The target was an acyl carrier protein from an unclassified Streptomyces. Its binding site combined a partly hydrophobic helical surface with neighboring loops and several acidic side chains.

Target sequence: MRSPLSVGGGILRILSKVFVTPEKSMSFDELKDIMIAMGIPDSDIRLDASREEAGLDSIAVVELALLLRSERGLQVTEDELAAAGTIGDVAALVAVR

Starting minibinder, 66 residues long: QTVEKVIAYIRRKGSRHARRRADEIYRLYNAGELGFEFDYSEEELKNDRIIREIWRKMLEKLYRLR

This is the structural model for those sequences.
Amino acid sequence: MRSPLSVGGGILRILSKVFVTPEKSMSFDELKDIMIAMGIPDSDIRLDASREEAGLDSIAVVELALLLRSERGLQVTEDELAAAGTIGDVAALVAVR
Amino acid sequence: QTVEKVIAYIRRKGSRHARRRADEIYRLYNAGELGFEFDYSEEELKNDRIIREIWRKMLEKLYRLR
Repeated sequence: MRSPLSVGGGILRILSKVFVTPEKSMSFDELKDIMIAMGIPDSDIRLDASREEAGLDSIAVVELALLLRSERGLQVTEDELAAAGTIGDVAALVAVR
Repeated sequence: QTVEKVIAYIRRKGSRHARRRADEIYRLYNAGELGFEFDYSEEELKNDRIIREIWRKMLEKLYRLR
């Protein structure tokens, strides 16, 4: 585990011990960082943006699913991402994992 | 050849970041640093789901290299 407060890993674990913390959840800020690393402009990453406005077409979701798995161990599928209508829907997928 | 067809598809239909990845993969492929063993028919390559599956495999290999 990367520490929950270091950005190289799970820096959040220290303060969340008061509540049961989902082991494989991700915040919107963490999701946004991954999308920026893919090359999606910061300004296109809004909760109310459609996947198309953010450039997350059927090709881009392939890479996003890979990165979610490799960076955070999240098992979000390409089909689940493709079914999300907005970035807010994508954020909800990663928040409940 | 499957690799060239998939790269051309991504370059034509992909967003900016997808095209950057396609260029990166194709460069490494041409340099002999990435190899692929794909056996898909021309008819199969008309199916977008199959193209995405091949693209996933290419990306998986790229990320293992890095």

Initially, the binder's first helix laid Y9 and I10 against target I59, its second presented H17 and R21, and its fourth ran along target V62, E63, L66 and L67. All structures and effects on binding described here were computed, not measured.

The first design replaced L with I at position 59, in the binder's fourth helix, and was expected to leave affinity about the same. Both isomers rested against target E63 and L66, suggesting that this spot tolerated a change in branching. Binder A18 also reached target I59, but the starting sequence remained the current lead.

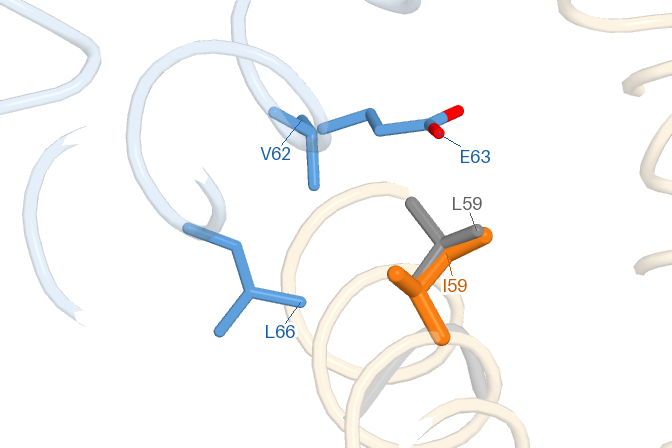
L to I at binder position 59, with the old side chain in gray, the new one in orange and target V62, E63 and L66 in blue. Throughout, dashed lines are the polar contacts of just the one model drawn; a bond that most other predictions lack is treated as absent in the text.

Combining R to Q at position 21 with Y to H at position 63 was expected to reduce affinity. Binder R21 had formed a salt bridge with target E63, while Y63 had hydrogen-bonded to that glutamate and leaned on target L66 and L67. Losing the charge or the larger ring could have mattered, but the variant could not be placed reliably, so its contacts were unknown.

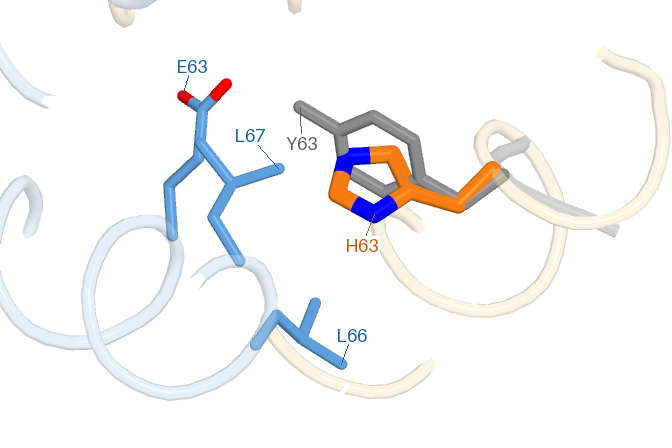
Y to H at position 63, superimposed on the earlier design's pose beside target E63, L66 and L67.

G to S at position 14, in the loop after the binder's first helix, was expected to enhance affinity greatly. Glycine had only grazed target D57 and I59, whereas serine settled against I59. Binder S15 and H17 gained contacts with target G55, and binder W55 reached target I59. Serine is less flexible than glycine and may have steadied the loop. This design became the current lead.

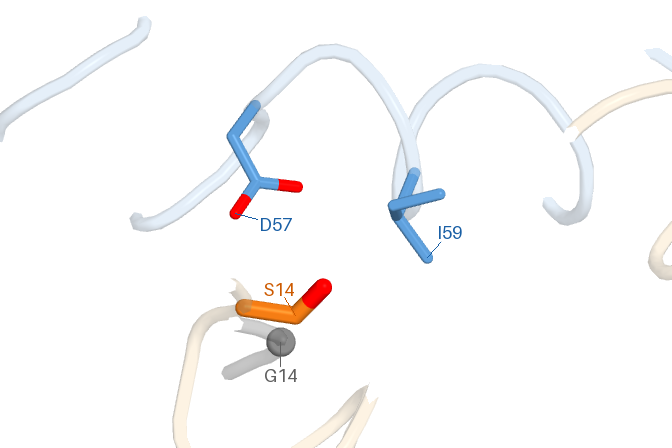
G to S at position 14, with target D57 and I59.

The next design paired S to T at position 14 with R to K at position 21, and little change in affinity was expected. Threonine merely brushed target D57, while binder K13 took up contact with target I59. Lysine at 21 lost arginine's hydrogen bond to the backbone of target A37 but kept the salt bridge to E63, hinting that charge mattered more. Neither replacement was kept.

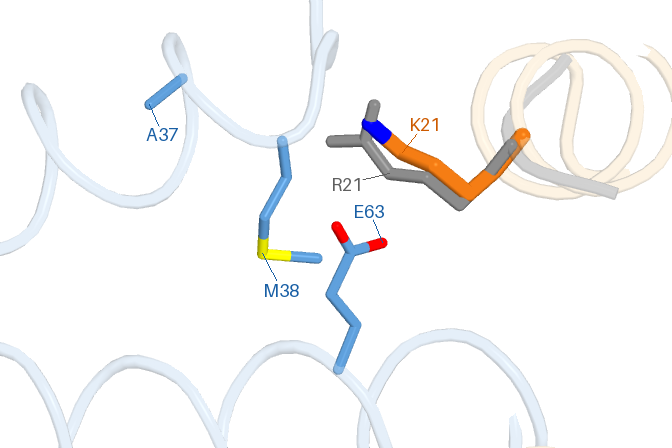
R to K at position 21, with target A37, M38 and E63.

With K to S at position 46, expected affinity stayed essentially level. Neither side chain made a lasting contact with the target from this spot in the third helix, which probably explained the indifference. Binder H17 picked up target A60, but the current lead stood.

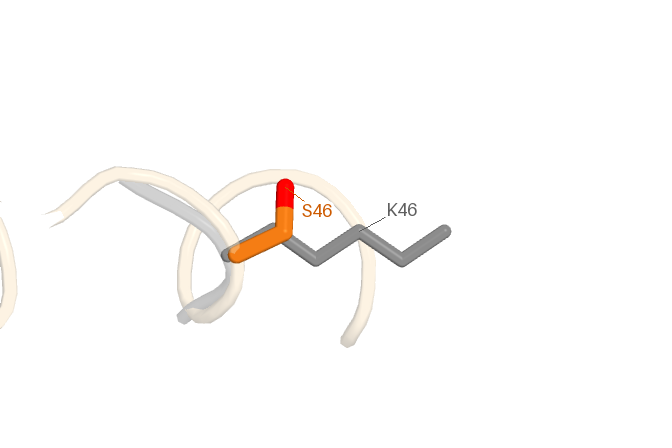
K to S at position 46, with no target residue near enough to show.

Y to F at position 63, in the fourth helix, was expected to reduce affinity. Phenylalanine still lay against target E63, L66 and L67, but without a hydroxyl it could not hydrogen-bond to E63. Binder H17 also lost its bond to the backbone of target G55. Since the two side chains differ only by that hydroxyl, the ring alone appeared insufficient here.

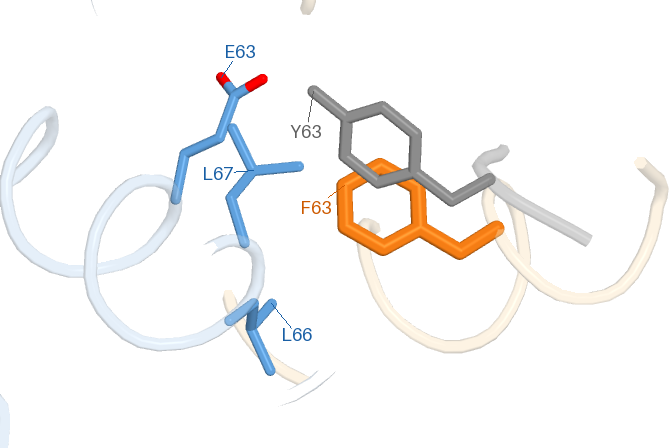
Y to F at position 63, with target E63, L66 and L67.

A design carrying A to M at position 18 and R to Y at position 56 was expected to reduce affinity sharply. In the second helix, methionine reached target I59, A60 and E63, where alanine had hardly made contact. In the fourth, tyrosine kept target V62, added L66 and hydrogen-bonded to R69, but gave up arginine's salt bridge to E78. Binder S15 also let go of target G55. The lost charge pair, the bulkier methionine or both may have been responsible.

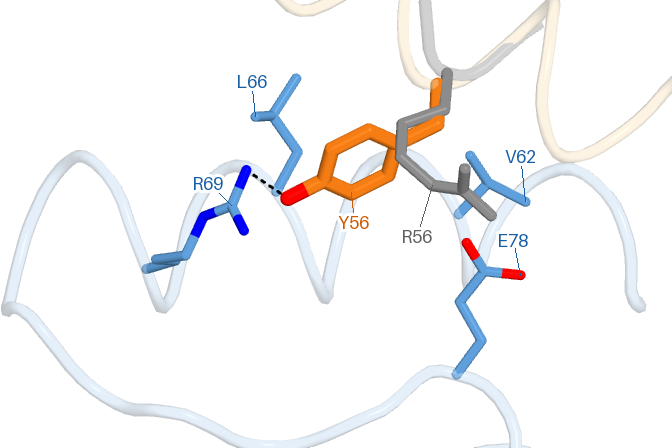
R to Y at position 56, with target V62, L66, R69 and E78.

When R to Y at position 56 came with S to I at position 14, the pair was expected to reduce affinity. Tyrosine lay on target V62 and L66, again without the bridge to E78. Isoleucine lost serine's contact with target I59 and only skimmed D57. New contacts from binder K13 and H17 apparently did not compensate. Both designs containing Y56 pointed toward the missing salt bridge, though neither isolated it.

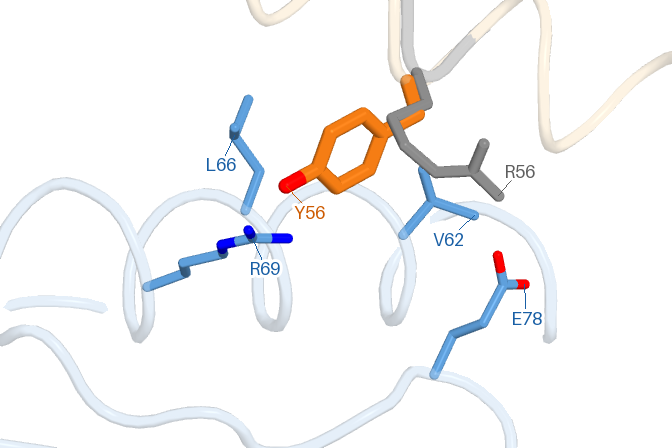
R to Y at position 56 in the design containing I14, with target V62, L66, R69 and E78.

On its own, R to S at position 52 was expected to reduce affinity by a wide margin. Arginine had stretched from the fourth helix across target S58 and V62, which serine scarcely reached. Binder S15 and H17 also lost contacts with target G55. R52 had shown no salt bridge, so its value probably lay at least partly in the packing surface of its long side chain.

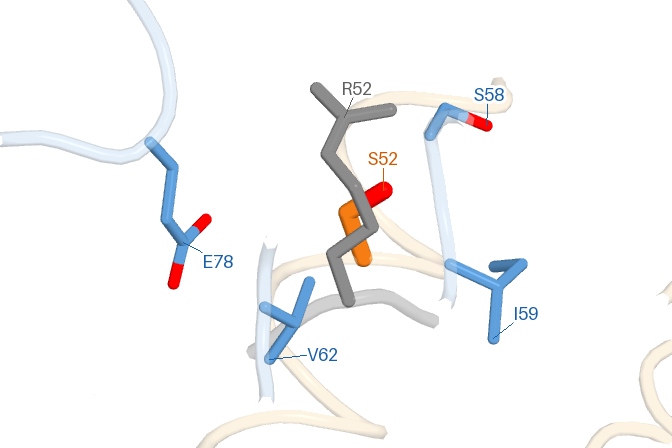
R to S at position 52, with target S58, I59, V62 and E78.

Next came H to W at position 17 and Y to N at position 63, together expected to reduce affinity. Tryptophan stayed against target G39 and I40 but lost histidine's packing and hydrogen bond at G55. Asparagine made no bond to target E63 and fell almost out of reach of L66 and L67. Either loss could have accounted for the result.

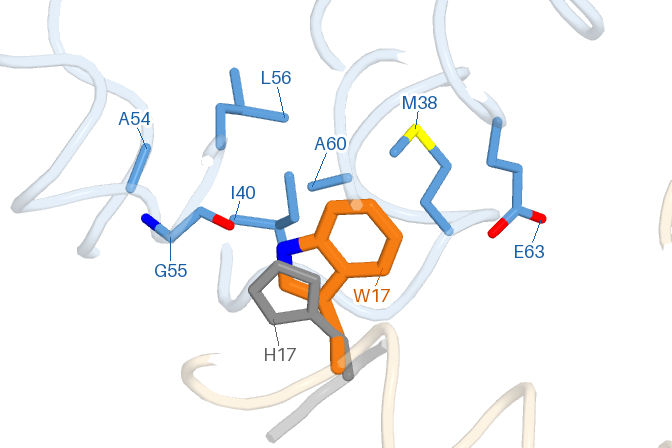
H to W at position 17, with target residues including M38, I40 and G55.

Two fourth-helix replacements, W to L at position 55 and R to H at position 56, were expected to reduce affinity severely. Tryptophan had spanned target I59 and V62, while leucine held only V62. Histidine shifted from target V62 to L66 and offered E78 a hydrogen bond in place of a salt bridge. Binder H17 rearranged its contacts, and S15 lost target G55. Less hydrophobic cover and weaker charge pairing were both plausible causes.

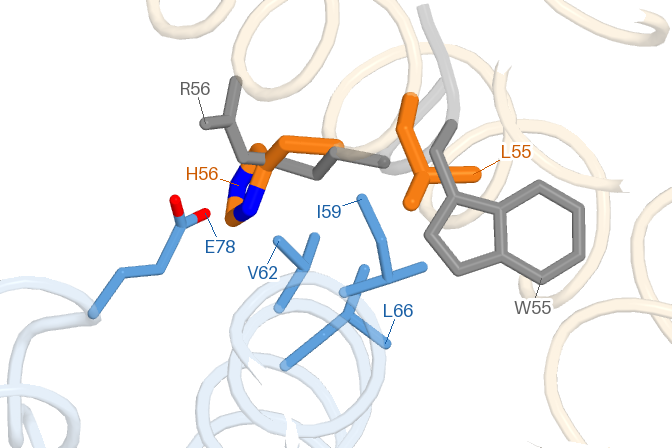
W to L at position 55 and R to H at position 56, with target I59, V62, L66 and E78.

K to N at position 13 together with A to V at position 18 was expected to enhance affinity. In the first helix, asparagine remained at the fringe of the interface, as lysine had. Valine nestled against target A60, where alanine had only grazed I59. Binder S14 stopped packing against target I59, and H17 against target G55, although the histidine's hydrogen bond survived. A compact hydrophobic group at 18 may have filled a small gap, but it was not tested alone. Both replacements entered the current lead.

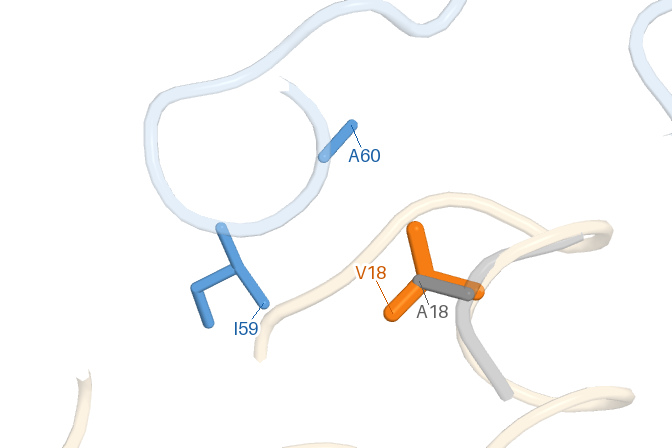
A to V at position 18, with target I59 and A60.

Replacing H with Y at position 17, in the second helix, was expected to reduce affinity. Tyrosine preserved the contacts with target G39 and I40 and the hydrogen bond to the G55 backbone, and it added packing against M38, G55 and A60. The contacts did not explain the decline.

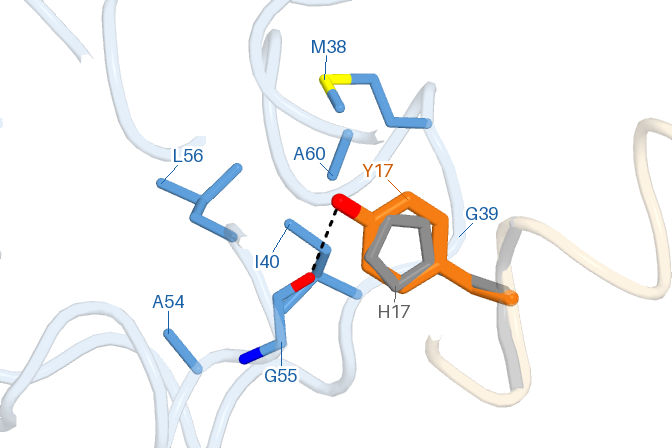
H to Y at position 17, with target residues including M38, G39, I40, G55 and A60.

A design with S to P at position 15 and L to Y at position 62 was expected to enhance affinity. In the loop, proline gave up serine's hydrogen bonds to target G55 and D57 and sat against both residues. Binder Y9 and V18 gained contact with target I59. Position 62, in the fourth helix, had no persistent target contact before or after. Proline's rigid ring may have favored a suitable loop shape, though an indirect effect of Y62 remained possible. This became the current lead.

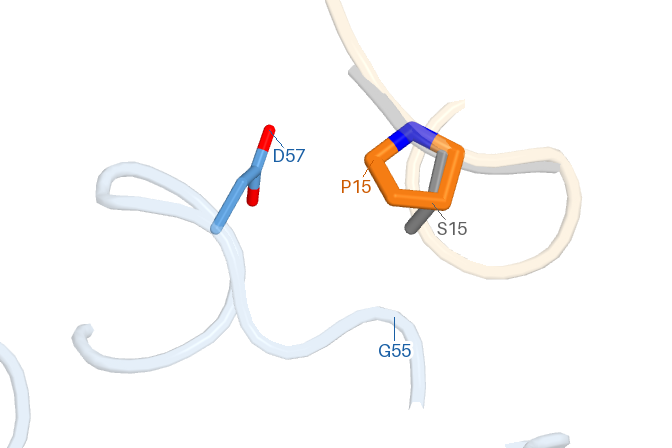
S to P at position 15, with target G55 and D57.

P to M at position 15 plus R to E at position 21 was expected to reduce affinity drastically. Methionine still touched target G55 and made a backbone hydrogen bond to D57, but lacked proline's rigidity. Glutamate put a negative charge beside target E63, turning a salt bridge into a likely repulsion. Binder Y9 and W55 lost target I59, and R52 lost target S58. Charge reversal was the natural suspect, although the loop replacement may have contributed.

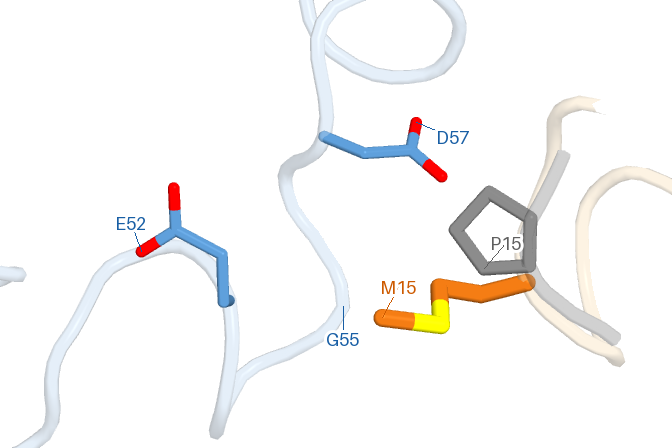
P to M at position 15, with the old binder overlaid on the new pose near target E52, G55 and D57.

S to V at position 14 was expected to reduce affinity. In the current lead, serine hydrogen-bonded to target D57, whereas valine had no hydroxyl and only brushed D57 and I59. Binder Y9 and V18 slipped off target I59, and R52 off target S58. A preference for a small hydroxyl-bearing residue would also fit the earlier threonine and isoleucine designs, though each had carried a second replacement.

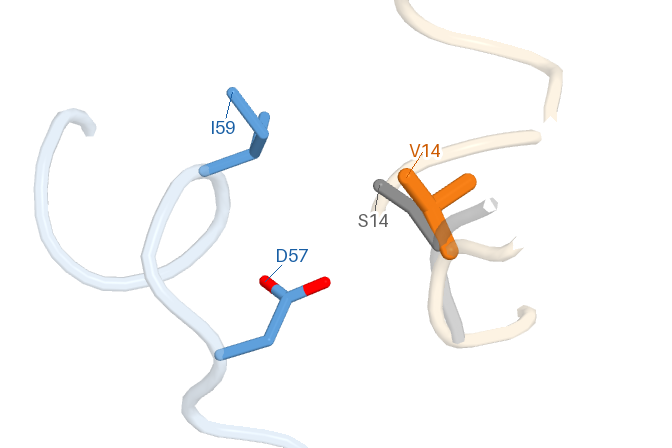
S to V at position 14, with target D57 and I59.

The best design overall therefore carried N13, S14, P15, V18 and Y62. Together these replacements were expected to enhance affinity greatly over the start, and the interface was predicted with confidence.

Final sequence: QTVEKVIAYIRRNSPRHVRRRADEIYRLYNAGELGFEFDYSEEELKNDRIIREIWRKMLEKYYRLR

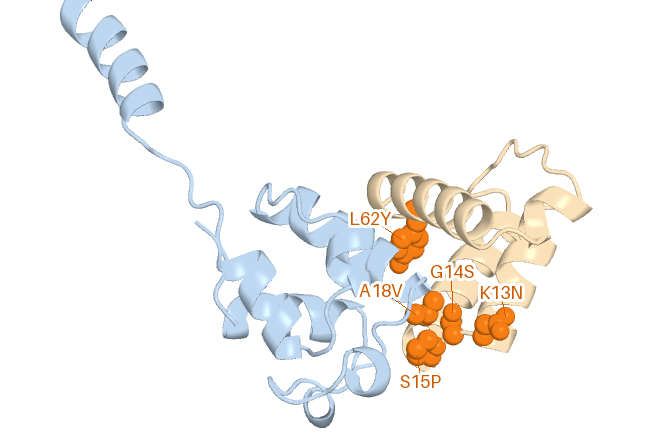
The final complex, with the target in pale blue, the binder in pale orange and side chains that differ from the start as orange spheres.

The predictions favored a binder that covered the target's hydrophobic patch and supplied partners for the acidic residues around it. Binder Y9, I10, V18 and W55 gathered around target I59, while R52, W55, R56 and L59 lined target V62. Position 52 seemed to need a long side chain, and position 59 accepted either leucine or isoleucine. Paired replacements suggested a large aromatic residue at 55 and a compact hydrophobic one at 18.

Among polar contacts, the predictions favored tyrosine at binder position 63 for target E63, serine at 14 for target D57, and histidine at 17 for the backbone of target G55. With less certainty, since these positions changed only alongside others, they favored positive charges at 21 and 56, facing target E63 and E78, and proline at 15. They argued against an acidic residue at 21, a purely hydrophobic side chain at 14, a larger ring at 17, shortening R52 or removing the hydroxyl of Y63.